The target was a site-specific integrase from Bacillota, possibly a single domain of it.

Target sequence: MVQQIVLPIKDSNILKNVQETLLNSFRAGRRNYTIFQLGKATLLRVSDVMQLKKSDVFTADGTIKQNTFIHDQKTGKANTLYLKPVHADLLDYYDWLQQQNLISEWLFPSIQHPERHITEKQFYKVMAKVGDLLGINYLGTHTMRKTGAYRVYMQSNYNIGLVMQLLNHSSEAMTLTYLGLDQASRETILDQINFG

Starting minibinder: SLSEETLFILYRAYRAGEALRQPKPDDDGSLDREGVVQFALGGVESPELEAAVRFVMEYVLSHPNVTFEEAIEAYERKVQ

All structures and binding changes here were computed, and none was checked by experiment.

The first candidate was Asp28Thr + Leu31Gly, in a binder loop. Asp28 had salt-bridged target Arg31 and hydrogen-bonded to Ser110, Ile111 and Gln122, while Leu31 lay against target Ser25 and Phe26. The swaps severely compromised predicted affinity. No reliable pose emerged, plausibly because a charged anchor and a hydrophobic contact disappeared together.

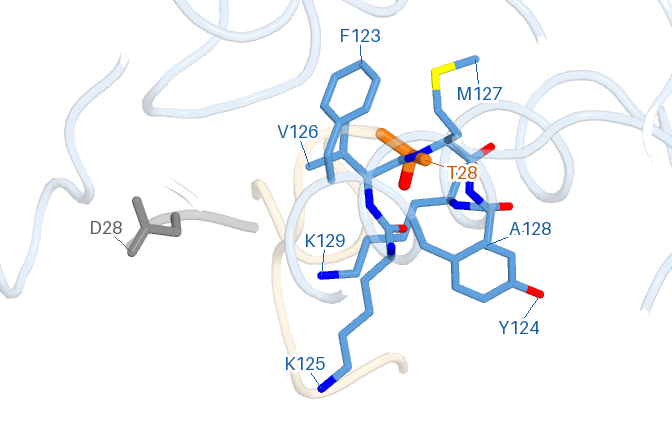
Asp28Thr overlaid on the earlier pose near target Phe123 to Lys129, with the old side chain gray, the new one orange and target residues blue. Each close-up shows one of several predicted models, with close polar atoms joined by dashes; the discussion ignores those that don't recur across predictions.

Asp26Glu + Asp32Ala altered the same loop. Asp26 had grazed target Gln112 and Gln122; Asp32 had paired backbones with target Ser25 and touched Phe26 and Arg27. The result was a much weaker predicted binder, with no dependable placement. Alanine can make the same backbone bond, so the old side chain may have helped shape the loop.

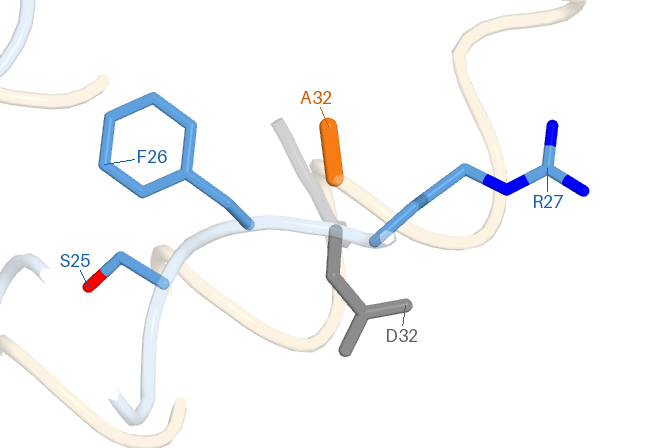
Asp32Ala overlaid on the earlier pose beside target Ser25, Phe26 and Arg27.

Asp27Leu + Asp28Thr + Asp32Asn replaced the Arg31 anchor, the Ser25 partner and Asp27, which had brushed target Arg27 and Ile111. This candidate was expected to bind far less avidly than the starting design. Its position was unresolved. Losing three negative charges probably suited this basic patch poorly.

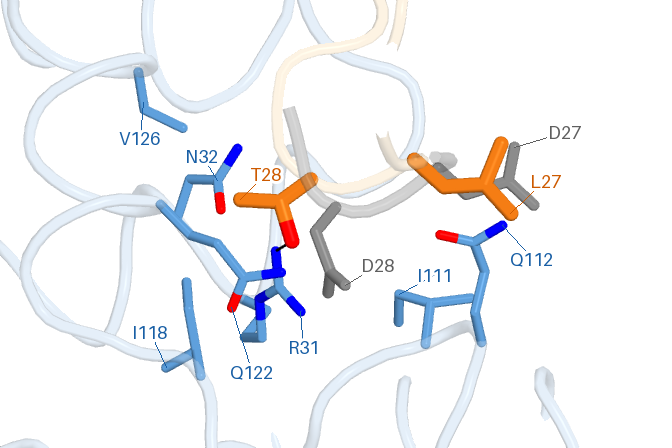
Asp28Thr and Asp27Leu near target Arg31, Ile111, Gln112 and Gln122.

Arg15Gln + Asp28Asn + Leu31Phe changed both loop residues from the first candidate, plus Arg15 in helix 1, which had bonded to the backbone of target Asp132 and rested on Leu133. Our model estimated sharply diminished binding and found no convincing pose. Asparagine keeps aspartate's shape but cannot form a salt bridge, which may have contributed.

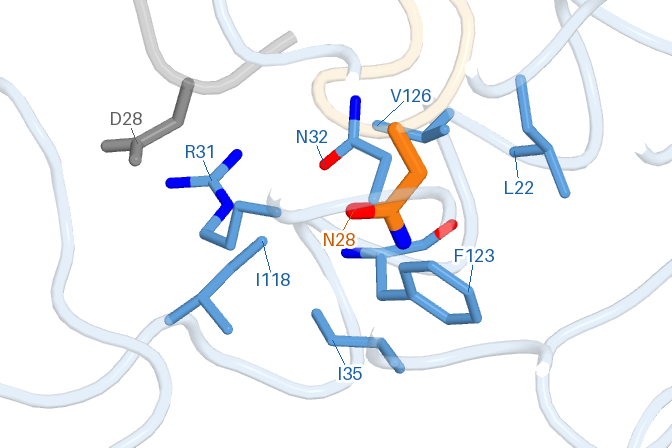
Asp28Asn overlaid on the earlier pose near target Arg31, Asn32 and Phe123.

In Gly29Asp + Leu61Gln, the loop glycine had made a backbone hydrogen bond to target Lys129, and Leu61 in helix 3 had no lasting contact. The modelled interaction was favoured, and this became the current lead. Asp29 kept the bond, added a salt bridge to Lys129 and leaned on target Lys125. An acid between two lysines was a plausible benefit, although Gln61, still outside the interface, was not tested separately.

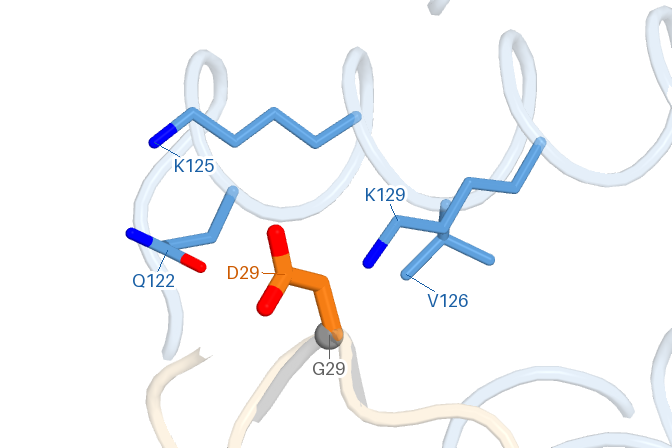
Gly29Asp with target Gln122, Lys125, Val126 and Lys129.

Pro23Leu + Ser30Asp + Leu31Tyr came next. Pro23 had no steady partner, Ser30 had paired backbones with target Arg27, and Leu31 had touched target Ser25, Phe26 and Lys129. With these in place, predicted binding fell. Asp30 salt-bridged Lys129 and Tyr31 reached target Leu133, but binder Asp28 lost its backbone bond to target Arg31. Another acid in an already acidic loop may have shifted the anchor.

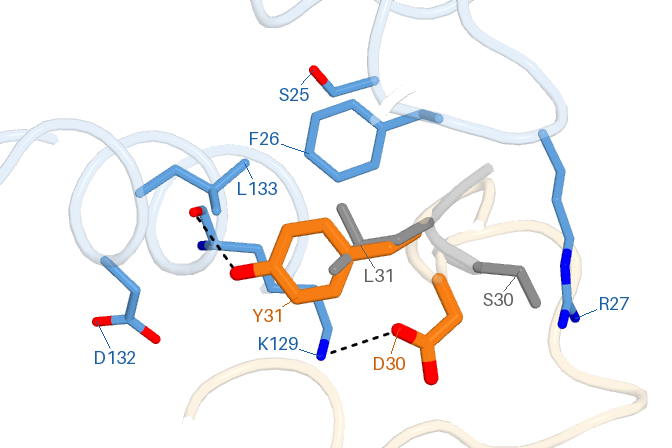
Leu31Tyr and Ser30Asp with target Phe26, Arg27, Lys129 and Leu133.

Ala19Met + Leu31Tyr + Phe39Leu combined the same tyrosine with two helix swaps. Ala19 had skimmed target Leu133, and Phe39 had covered Leu133 and Leu134. The swaps spared predicted affinity, and the lead stood. Met19 and Tyr31 both met Leu133, but Leu39 no longer reached Leu134 and binder Arg15 lost its bond to target Asp132. Gains and losses perhaps cancelled.

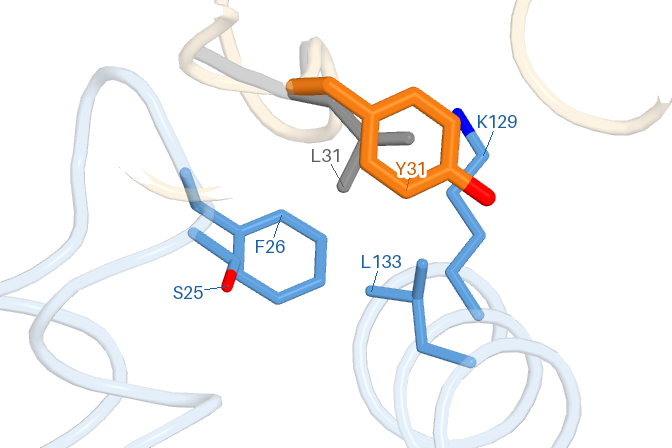
Leu31Tyr with target Ser25, Phe26, Lys129 and Leu133.

In Thr6Glu + Asp26Glu + Gly42Lys, only Asp26 had held steady contacts, touching target Gln112 and hydrogen-bonding to Gln122. Swapping these in gave a stronger predicted binder, the new lead. Lys42 salt-bridged target Glu20 and hydrogen-bonded to Asn17, Glu26 bonded to Gln112 through its backbone, and Glu6 stayed clear. The added charge pair seemed the likeliest source of the gain.

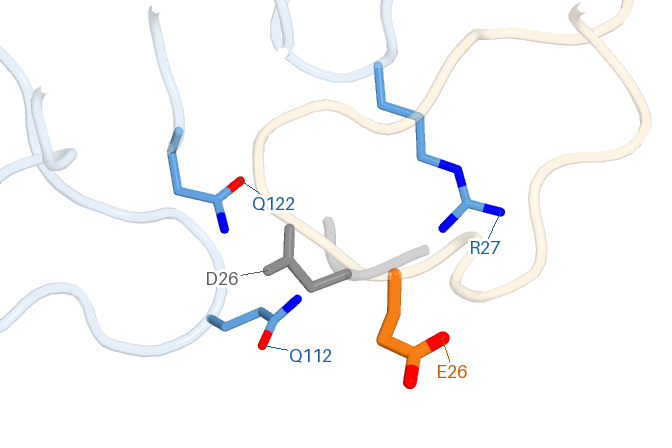
Asp26Glu with target Arg27, Gln112 and Gln122.

Arg21Ala + Asp29Gly + Lys78His changed two helix residues without steady contacts and reverted Asp29, which had salt-bridged target Lys129 and touched Lys125 and Val126. The candidate was predicted to bind about as well as the current lead and was not kept. Gly29 retained only the backbone bond, suggesting that the salt bridge was dispensable in this setting.

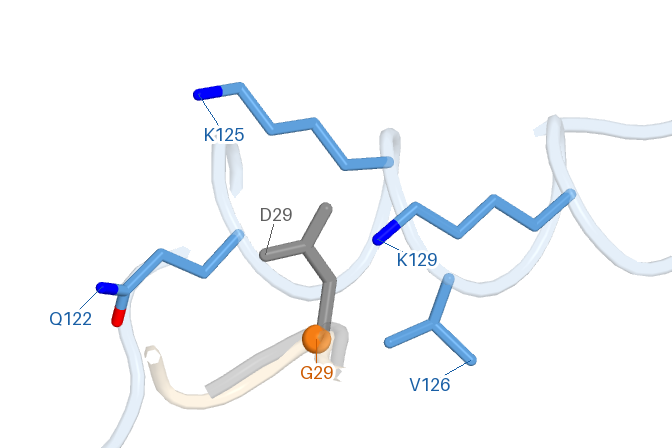
Asp29Gly with target Gln122, Lys125, Val126 and Lys129.

Arg15Ile + Asp29Trp + Lys42Glu replaced the partners of target Lys129 and Glu20, along with Arg15, by then only loosely against target Asp132, Leu133 and Gly135. Our model estimated greatly diminished binding. Ile15 sat on Leu133, Trp29 spread over target Gln122, Lys125 and Val126 without bonding to Lys129, and Glu42 faced Glu20. Repulsion between those two acids probably contributed.

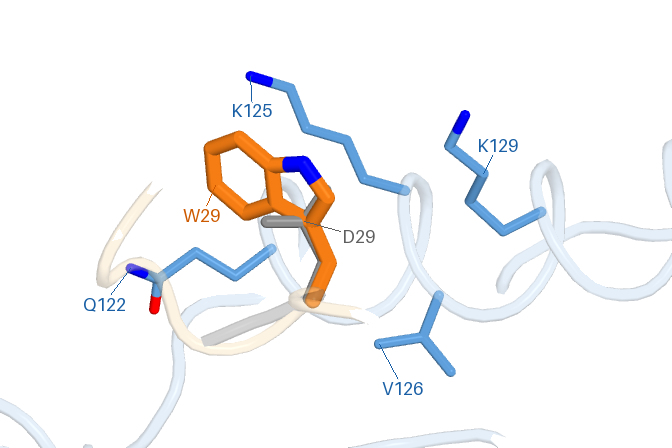
Asp29Trp with target Gln122, Lys125, Val126 and Lys129.

Ala16Arg + Phe39Tyr changed an alanine that had grazed target Leu133 and the phenylalanine covering Leu133 and Leu134. The modelled interaction was strongly disfavoured. Arg16 gained nothing, while Tyr39 hydrogen-bonded to target Asn17 and kept Leu134 but left Leu133, as did binder Ala19. Polar groups apparently served this hydrophobic patch badly.

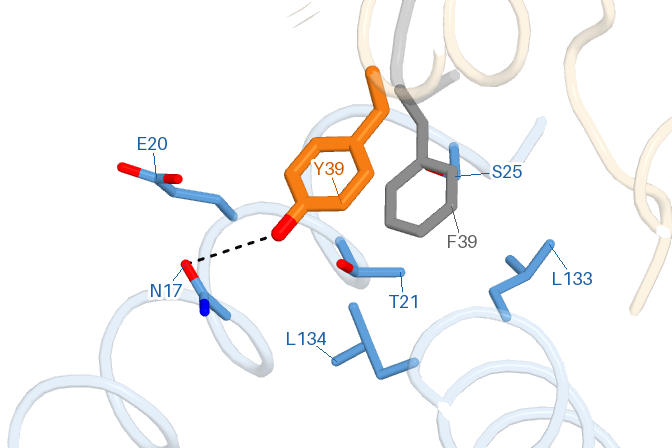
Phe39Tyr with target Asn17, Leu133 and Leu134.

Arg15Tyr + Asp27Ser + Asp32Met involved the loosely held Arg15, Asp27 with its hydrogen bond to target Gln112, and Asp32 against target Ser25 and Phe26. Predicted binding fell steeply, and no trustworthy pose remained. Removing two acids may have unsettled the loop, but the cause could not be assigned.

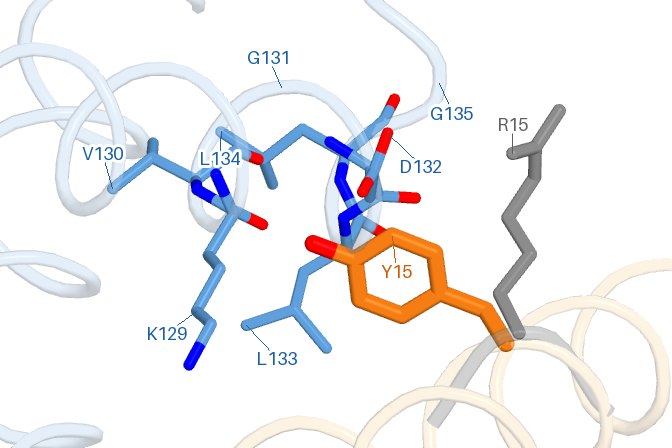
Arg15Tyr overlaid on the earlier pose near target Asp132, Leu133 and Gly135.

Arg15Lys + Asp27Glu + Gly35Ala paired two charge-preserving swaps at those same sites with one in helix 2, where Gly35 had just reached target Asn24 and Ser25. The swaps badly compromised predicted affinity. Lys15 touched target Asp132, Glu27 lost the Gln112 bond, and Ala35 pressed on Ser25. The methyl may have crowded a close approach, though the contacts hardly explained so large a drop.

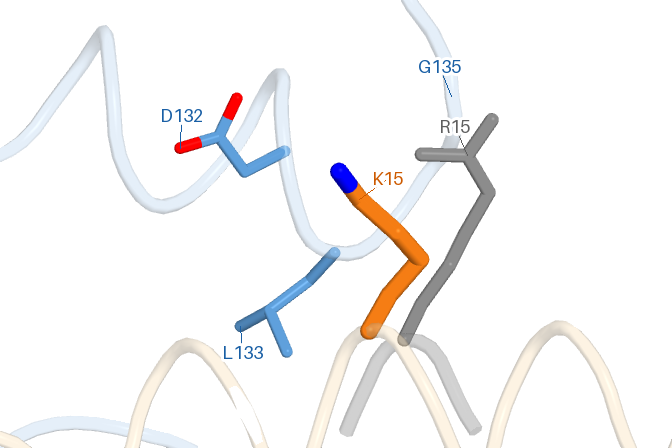
Arg15Lys with target Asp132, Leu133 and Gly135.

Pro23Leu + Leu31Tyr + Asp32Ser changed the unengaged proline, the leucine on target Ser25, Phe26 and Lys129, and the aspartate paired with Ser25. This yielded a stronger predicted binder, which became the lead. Tyr31 lay across Phe26, Lys129 and target Leu133 and hydrogen-bonded to the Lys129 backbone. Ser32 preserved the Ser25 pairing, and Leu23 stayed free. Pro23Leu + Leu31Tyr had fared worse alongside Ser30Asp, so the tyrosine's value seemed to depend on its neighbours.

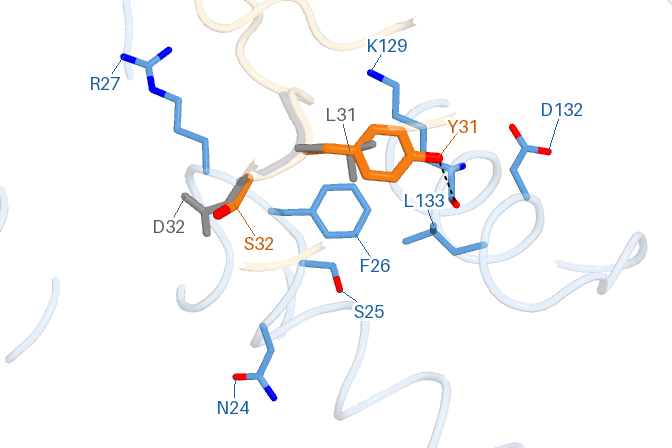
Leu31Tyr and Asp32Ser with target Ser25, Phe26, Lys129 and Leu133.

Tyr31His + Ser32His + Gly35Thr replaced that bridging tyrosine, the serine paired with target Ser25 and the glycine beside target Asn24 and Ser25. The candidate was expected to bind far less avidly than the current lead and could not be placed with confidence. Less hydrophobic cover at 31 and extra bulk at 32 and 35 were plausible causes.

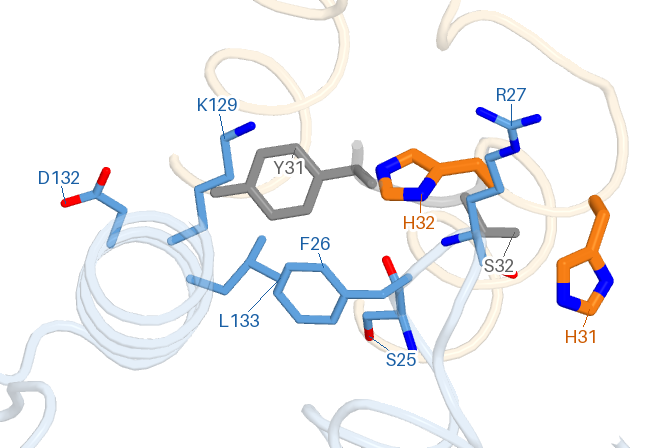
Tyr31His and Ser32His overlaid on the earlier pose near target Ser25, Phe26, Lys129 and Leu133.

Arg15Met + Tyr31Asp + Gly35Tyr again changed the tyrosine and glycine, plus Arg15, which had come to bond to the backbone of target Leu133 and touch Gly135. Our model estimated heavily diminished binding, without a credible pose. A charge on the hydrophobic patch and a ring in the tight gap at 35 could each have interfered.

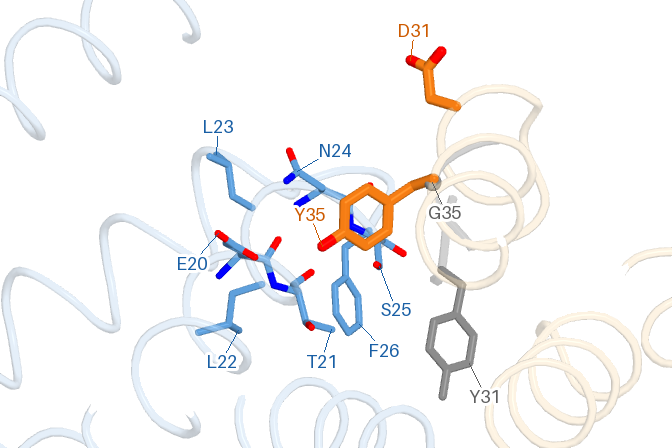
Tyr31Asp and Gly35Tyr overlaid on the earlier pose near target Glu20 to Phe26.

The best design carried Thr6Glu + Pro23Leu + Asp26Glu + Gly29Asp + Leu31Tyr + Asp32Ser + Gly42Lys + Leu61Gln. It was predicted to bind far better than the start, with a confidently modelled interface.

Final sequence: SLSEEELFILYRAYRAGEALRQLKPEDDDSYSREGVVQFALKGVESPELEAAVRFVMEYVQSHPNVTFEEAIEAYERKVQ

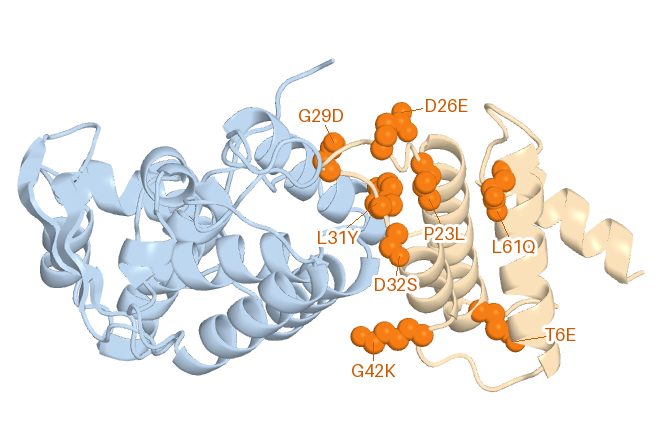
The final complex, with the target pale blue, the binder pale orange and changed side chains as orange spheres.

Overall, the predictions favoured an acidic binder loop, with Asp28 anchored at target Arg31, Ser110 and Ile111, and the backbone at 25, 26, 30 and 32 bonded to target Ser25 and Arg27. Position 29 accepted aspartate or glycine, and 32 suited a small polar residue, serine or aspartate. The hydrophobic patch of target Phe26, Leu133 and Leu134 was best covered by binder Tyr31, Val36 and Phe39. At the edges, the predictions favoured Arg15 against the target backbone and Lys42 opposite target Glu20.

They argued against replacing Arg15, Asp27 or Asp28, enlarging Gly35, adding an acid at 30 or 42, or making 16 and 39 more polar. Every candidate carried several swaps, so these preferences remained inferences about individual positions.